User: The target is a Bacteroidota restriction endonuclease, possibly just one domain: MKNPKWHRTEIILALELYFDSNRGSIDAKNPKIIELSEVLNALPLFMDRPDTEKFRNPNGVSLKLSNFLAIDPTHNGRGMSSYSKLDKEIFEEFVDDKRRLKEMANHIKQSIKTL

The starting antibody Fv is: VH: EVQLQESGPSLVKPSQTLSLTCSVTGDSVRDRGWSWIRKFPGNKLEYMGYIGKSGKTSYHPSLKSRISITRDTSKNQYYLQLNSVTTEDTATYYCASPSLDVWGAGTTVTVSS VL: DIVLTQSPATLSVTPGDSVSLSCRASQSVLNFLHWYQQKSHESPRLLIKYASESVSGIPSRFSGSGSGTDFTLSINSVETEDFGMYFCQQDILQYPTFGGGTKLEIK

The two are predicted to dock like this:
């Protein structure tokens, strides 16, 4: 049984990390990817998680960031060969407006703290 | 302080193209994305679309076949074109900053024969 | 599309009253809900951002609360300059949508 597809707010958080100049390498041992995994698990979006061990774990977050490498025209095209339509739409929405991306990401994280 | 001002005709005939200008002061049109919104009689607000800092546009799907947003960074202006207007396009048109925190004064456009 | 439903459509009050305006979203918008005031012949004015954040230059009598689907704008001790239209707006999705508005008018 598969975990649910990524919600727009989850993709926004991943994209904010993707564009972070201090992001580091895209791998599951990166502390920022581990931290994002924890944030995604705290979001009140999916109460039913068929596979809790794999739900937005660091490997899953790393894979999502690799999808953005495939979308990003400024990269050598060394990303995953498949990505969702929503991934590309959100990338294109925010590539011109990284200040708004960061503001939205911060407010999504802030909403967890008020819950 | 960012200020926006709409200008253009107040009366447009059905089937014609509505063309509006937004003049921006206190910020650069090149450096941000900018939006158009309209308010119908009866106080219904509708987001129309925006032009991003790269010059790419995004339009609400309900308008995509008729709308064009362009800019002239040398004049610090951006523009709305709405083709094939009908009386249902009668509204007050606003330009707005990217987060919709600063709006122009608005310009009322009547579509009537 | 996310539909925002504002109630009541009209509020008739006396200056000095305290009032609450409701905005309900058809699905969760988290805290991505903003409030605007629009007086006759003026442009919309941002009052509250992100459900409850204050905006510089806005009187402290305006406050917002709520999250998810149910939101409230509160005005403590309404003043004569407060009469006009109030709109909620969400921007959790790519294209913002607006509520139908609440008219605040003198009784």
């Amino acid at each position: 049984m598969k975990n649910p597809k990524w919600h727009r707010t989850e993709i926004i958080l991943a994209l904010e990390l993707y564009f972070d100049s201090n992001r580091g390498s895209i791998d599951a041992k990166n502390p920022k990817i581990i931290e994002l995994s924890e944030v995604l698990n705290a979001l009140p979006l999916f109460m039913d998680r068929p596979d809790t061990e794999k739900f937005r774990n660091p490997n899953g977050v790393s894979l999502k960031l690799s999808n953005f490498l495939a979308i990003d025209p400024t990269h050598n095209g060394r990303g995953m060969s498949s990505y969702s339509k929503l991934d590309k739409e959100i990338f294109e929405e925010f590539v011109d407006d990284k200040r708004r991306l960061k503001e939205m990401a911060n407010h999504i994280k802030q909403s967890i703290k008020t819950l | 302080e960012v200020q926006l001002q709409e200008s253009g005709p107040s009366l447009v005939k059905p089937s014609q193209t509505l063309s509006l200008t937004c003049s921006v002061t206190g910020d650069s049109v090149r450096d941000r994305g900018w939006s158009w919104i309209r308010k119908f009689p009866g106080n219904k607000l509708e987001y129309m679309g925006y032009i991003g800092k790269s010059g790419k546009t995004s339009y609400h799907p309900s308008l995509k076949s008729r709308i064009s947003i362009t800019r002239d960074t040398s004049k610090n202006q951006y523009y709305l074109q709405l083709n094939s207007v009908t009386t249902e396009d009668t509204a007050t048109y606003y330009c707005a900053s990217p987060s919709l925190d600063v709006w122009g004064a608005g310009t009322t456009v009547t579509v009537s024969s | 599309d996310i539909v925002l439903t504002q109630s009541p459509a009209t509020l008739s009050v006396t200056p000095g009253d305290s009032v609450s305006l409701s905005c309900r979203a058809s699905q969760s918008v988290l805290n991505f809900l903003h409030w605007y005031q629009q007086k006759s012949h003026e442009s919309p004015r941002l009052l509250i951002k992100y459900a409850s954040e204050s905006v510089s230059g806005i009187p402290s009598r305006f406050s917002g609360s709520g999250s998810g689907t149910d939101f409230t704008l509160s005005i403590n001790s309404v003043e004569t300059e407060d009469f006009g239209m109030y709109f909620c707006q969400q921007d959790i999705l790519q294209y913002p949508t607006f509520g139908g508005g609440t008219k605040l008018e003198i009784k």

Where does it sit?

Advisor: Against helical residues including R8, T9, E93, M104 and H107, and the loop at D96. Binder residues are marked heavy or light, and the rest are the target's, all numbered sequentially along each chain. Every structure and outcome here is computed, not measured.

User: Does light P96->F in CDR-L3 strengthen or weaken the predicted complex?

Advisor: It weakens it. The proline has no steady contact, and the mutant cannot be placed reliably, so the cause is unclear.

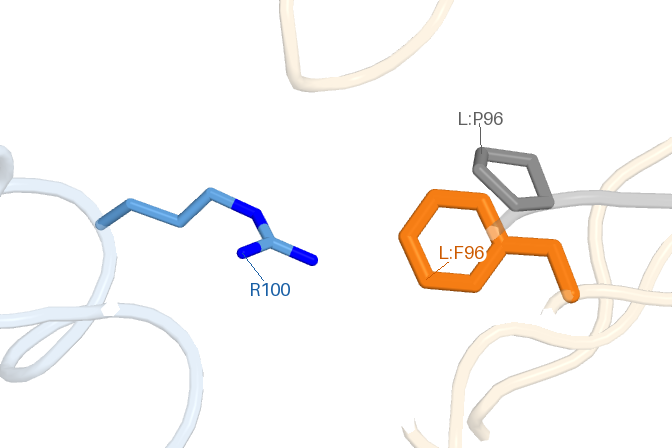
Light P96->F near R100, with the old side chain gray, the new orange and the target blue. Each close-up shows one of several predicted models, with close polar atoms joined by dashes; some don't hold up in repeat predictions, and the text doesn't count them.

User: Would you expect light F32->M in CDR-L1 to loosen the hold?

Advisor: No, the predicted hold is about the same. The ring rests on M104, H107 and I108. Methionine keeps only I108, but gains elsewhere, including a heavy K56 salt bridge to E92, may compensate.

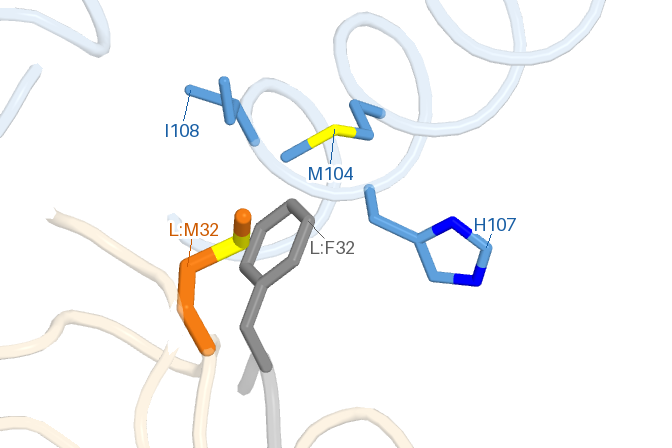
Light F32->M beside M104, H107 and I108.

User: How do light F32->R and light I92->T affect the computed favourability of binding?

Advisor: It drops sharply, leaving no trustworthy pose. The ring and the isoleucine, which lies against T9, both give way to polar side chains, plausibly costing hydrophobic packing.

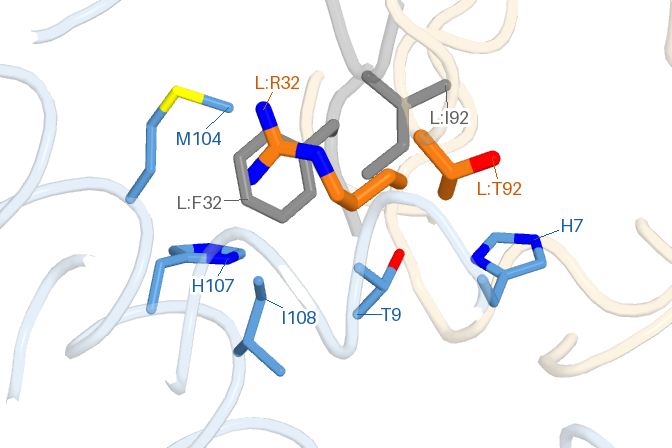
Light F32->R and I92->T with H7, T9, M104, H107 and I108.

User: If we make light N31->K, do we lose affinity?

Advisor: No, predicted affinity is kept. Asparagine only grazes H107, Q110 and S111, and lysine only grazes S111 and T114.

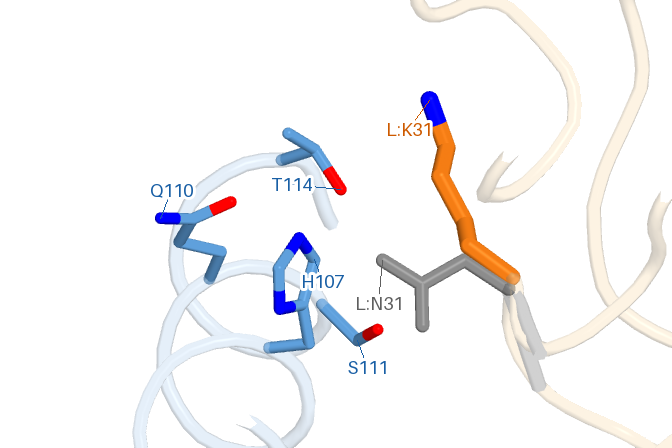
Light N31->K near H107, Q110, S111 and T114.

User: Does heavy P98->I in CDR-H3 strengthen or weaken the modelled complex?

Advisor: It strengthens it greatly, becoming the best design so far. Proline has no lasting contact, while isoleucine packs against R100, perhaps along its aliphatic stem. Heavy K56 also pairs with E92, though heavy S54 loses its hydrogen bond to D96.

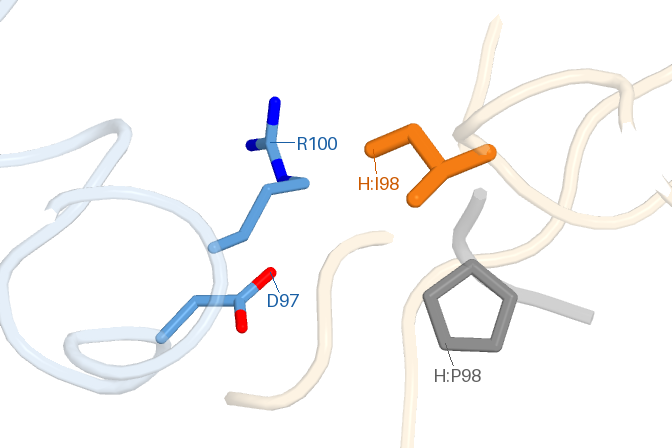
Heavy P98->I beside D97 and R100.

User: Would you expect heavy K56->A, light E53->T and light Q94->R to loosen that design's hold?

Advisor: Yes, the predicted hold loosens. Arginine forms a salt bridge with E89, but apparently cannot offset losing heavy K56's contact with E92 and light E53's hydrogen bond to H107.

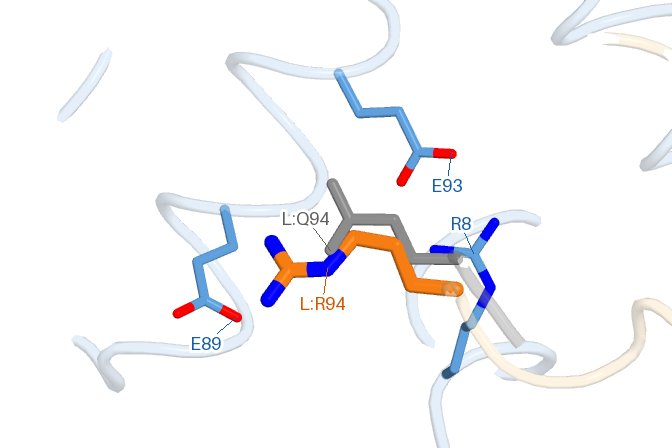
Light Q94->R with R8, E89 and E93.

User: What about computed favourability with heavy K56->A, light L93->S and light Q94->Y?

Advisor: It falls steeply, and the pose is uncertain. The bridge to E92 is removed again, while both light residues had only brushed the target. No single substitution can be blamed.

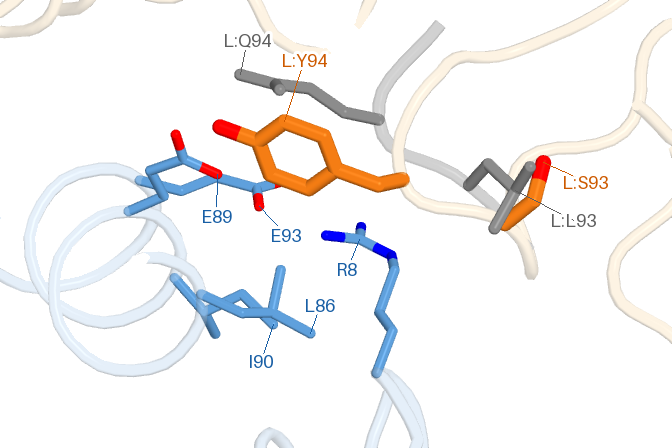
Light Q94->Y and L93->S near R8, L86, E89 and E93.

User: Do we lose affinity with heavy Y50->K, light Y50->F and light D91->Y?

Advisor: Yes, predicted affinity falls a long way. The old residues skim E93, rest on H107 and skim M104, respectively. With no dependable model of the mutant, the contacts cannot explain it.

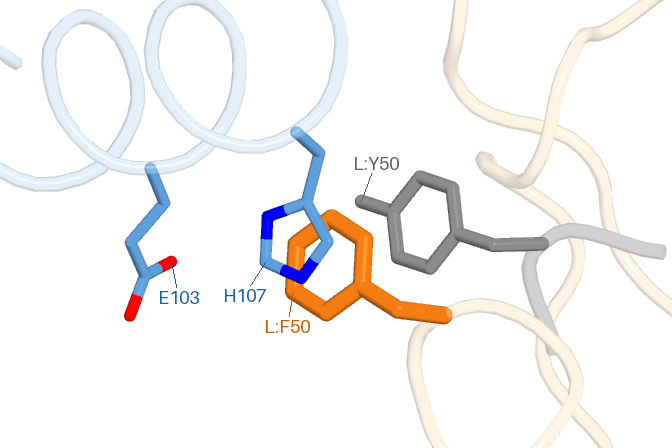
Light Y50->F beside E103 and H107.

User: Do heavy K56->N, light I92->A and light P96->F strengthen or weaken the predicted complex?

Advisor: They strengthen it, giving the best design so far. Asparagine still touches E92 without the salt bridge, alanine largely withdraws from H7, R8 and T9, and phenylalanine packs against R8. That ring was unfavourable alone, so context matters; perhaps alanine makes room.

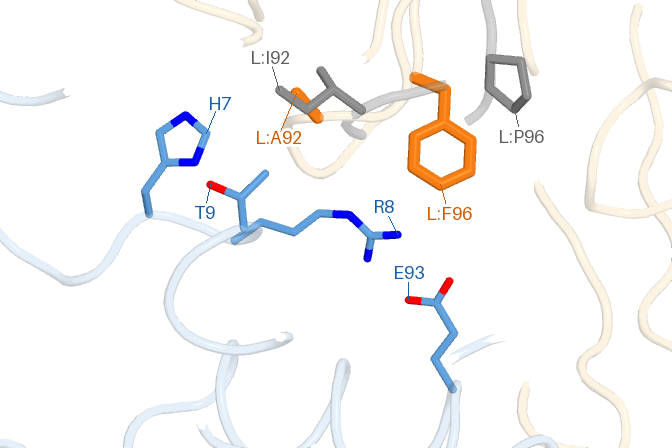
Light I92->A and P96->F with H7, R8, T9 and E93.

User: Would you expect heavy G52->S and light S28->E to loosen the hold?

Advisor: No, it is predicted to tighten, and this becomes the best design so far. Where glycine had no steady contact, serine hydrogen-bonds to the E92 backbone and touches E93. Light position 28 trades a backbone bond to H7 for packing on L45, and heavy S58 now bonds to E89. Either substitution could be responsible.

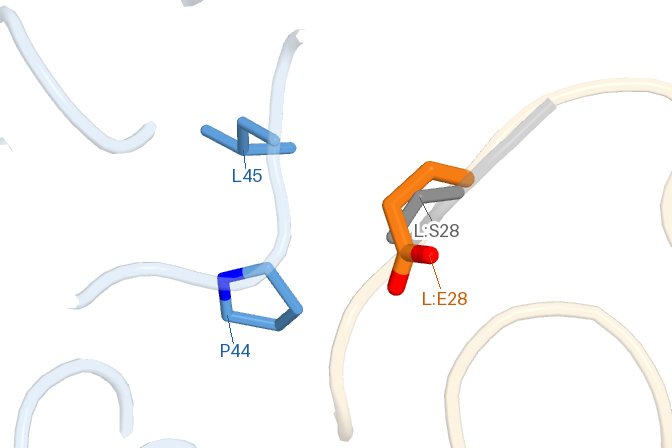
Light S28->E near P44 and L45.

User: How do heavy S99->T and light L93->S affect computed favourability?

Advisor: It is essentially unaffected. Threonine, like serine, just brushes R100, and the leucine's contact with H7 seems dispensable.

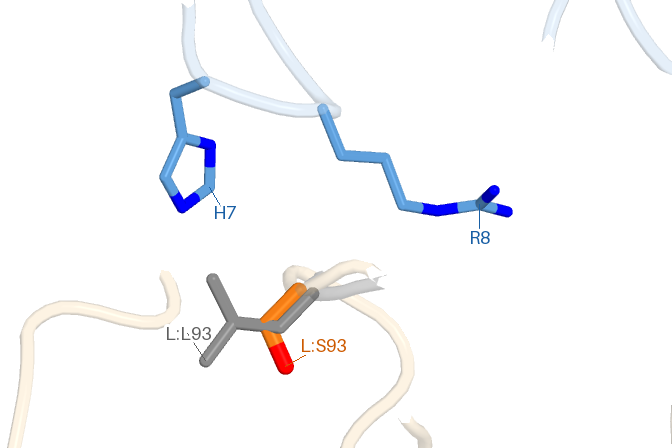
Light L93->S near H7 and R8.

User: If we make heavy S99->E, do we lose affinity?

Advisor: Yes, the predicted loss is large. Instead of brushing R100, the side chain forms a salt bridge with R99 but sits near the negative D97. Heavy S52 and heavy S58 lose their hydrogen bonds, suggesting the charge shifts the heavy chain.

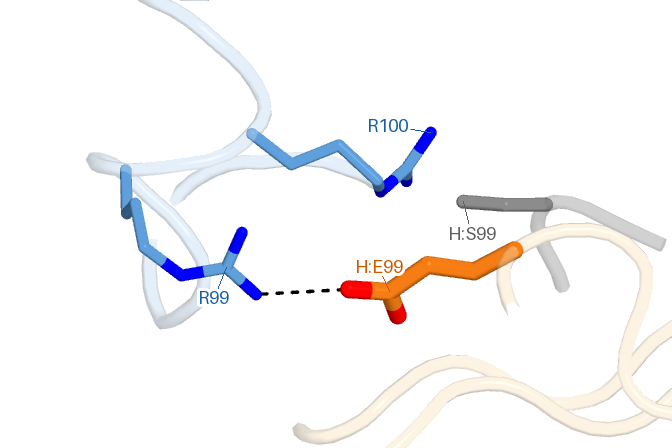
Heavy S99->E beside the target's R99 and R100.

User: Does light L30->G strengthen or weaken the modelled complex?

Advisor: It weakens it greatly. Leucine nestles against T9, P44 and L45, whereas glycine scarcely reaches L45, and light F32 slips off H107. The leucine probably serves as a hydrophobic anchor.

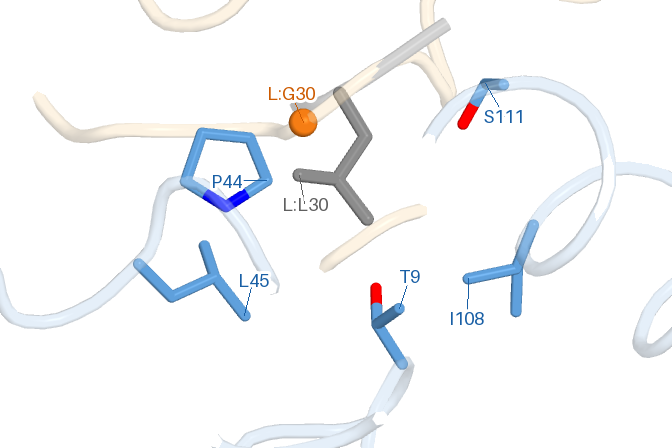
Light L30->G with T9, P44 and L45.

User: Would you expect light Y50->R in CDR-L2 to loosen the hold?

Advisor: Yes, the predicted hold is much looser. Both residues lie against H107, but light N31 loses its bond to that residue's backbone, and heavy S58 leaves E89. A flexible cation may seat the histidine less well than tyrosine does.

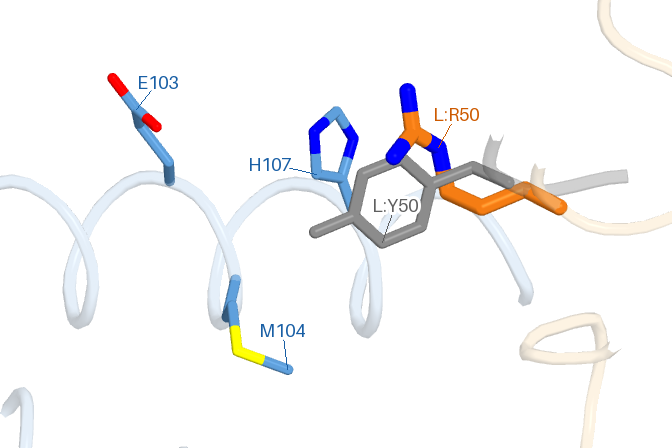
Light Y50->R with E103, M104 and H107.

User: How does computed favourability respond to heavy S58->N, light N31->G and light A92->Y?

Advisor: It goes far down. Tyrosine gains packing on H7 and T9, and glycine bonds to H107 through its backbone, but asparagine nearly leaves E89. Heavy Y50 and heavy S52 also let go of E93, so the added bulk may tilt the binder.

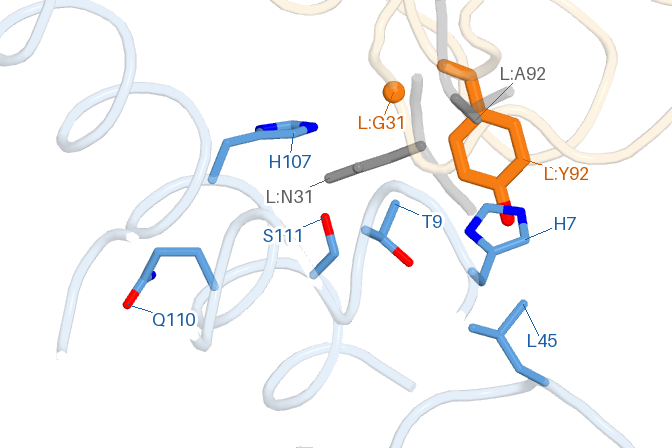
Light A92->Y and N31->G with H7, T9, L45 and H107.

User: Does heavy S58->V cost affinity?

Advisor: No, predicted affinity holds. Valine keeps serine's packing on E89 without the hydrogen bond, while heavy Y50 gains one to E93. The serine's bond appears replaceable.

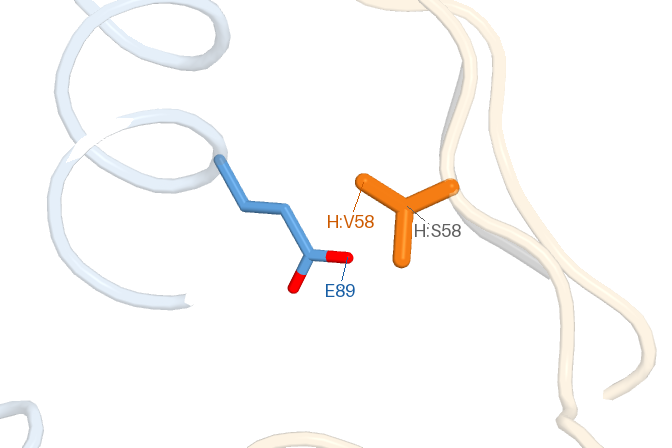
Heavy S58->V beside E89.

User: Does light L93->V strengthen or weaken the predicted complex?

Advisor: Neither. Valine touches H7 as leucine does, and light Q94 loses its L86 contact and E89 hydrogen bond at little apparent cost.

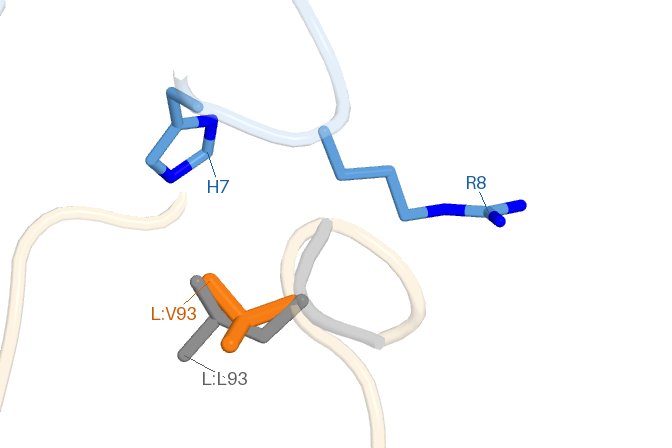
Light L93->V near H7 and R8.

User: Would you expect light L93->S and light Q94->R to loosen the hold?

Advisor: No, the modelled hold barely changes. Serine eases off H7. Arginine replaces glutamine's hydrogen bond to E89 with a salt bridge, but approaches the positive K85, which may cancel the benefit.

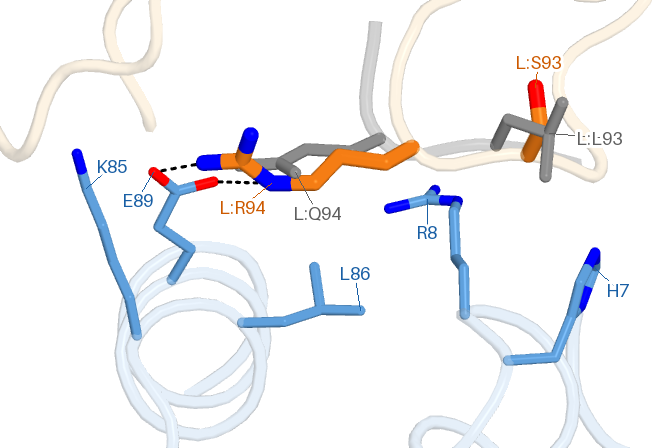
Light Q94->R and L93->S with H7, R8, K85, L86 and E89.

User: Which design is best overall?

Advisor: The one carrying heavy G52->S, K56->N and P98->I with light S28->E, I92->A and P96->F. It is predicted to bind far better than the start, with a confidently modelled interface: VH: EVQLQESGPSLVKPSQTLSLTCSVTGDSVRDRGWSWIRKFPGNKLEYMGYISKSGNTSYHPSLKSRISITRDTSKNQYYLQLNSVTTEDTATYYCASISLDVWGAGTTVTVSS VL: DIVLTQSPATLSVTPGDSVSLSCRASQEVLNFLHWYQQKSHESPRLLIKYASESVSGIPSRFSGSGSGTDFTLSINSVETEDFGMYFCQQDALQYFTFGGGTKLEIK

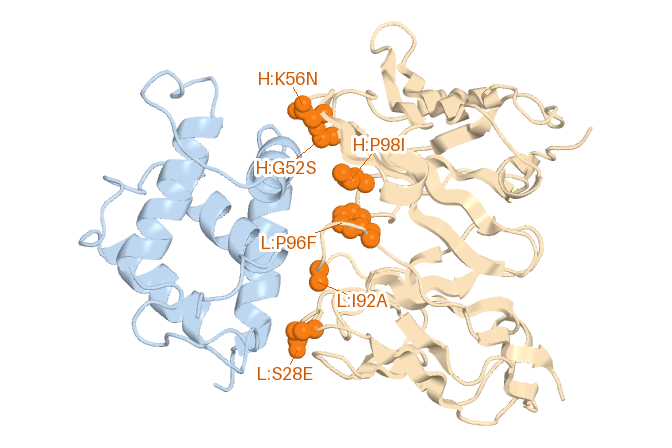
The final complex, target pale blue and binder pale orange, with changed side chains as orange spheres.

User: So what does this target want from a binder?

Advisor: The predictions favour hydrophobic side chains at heavy 98, against R100, and light 30, against T9, P44 and L45. Around H107 they favour tyrosine at light 50 and phenylalanine or methionine at light 32. Phenylalanine at light 96 suits R8, though only in combination with alanine at light 92 and asparagine at heavy 56. Along E89, E92 and E93, small or neutral polar residues at heavy 52, 54, 56 and 58 do well, and light 93 is tolerant.

They argue against glycine at light 30, arginine at light 50 and glutamate at heavy 99. Alanine at heavy 56 and tyrosine at light 92 are suspect, but appear only alongside other substitutions. A new salt bridge is no guarantee of a predicted gain, especially with a like charge nearby.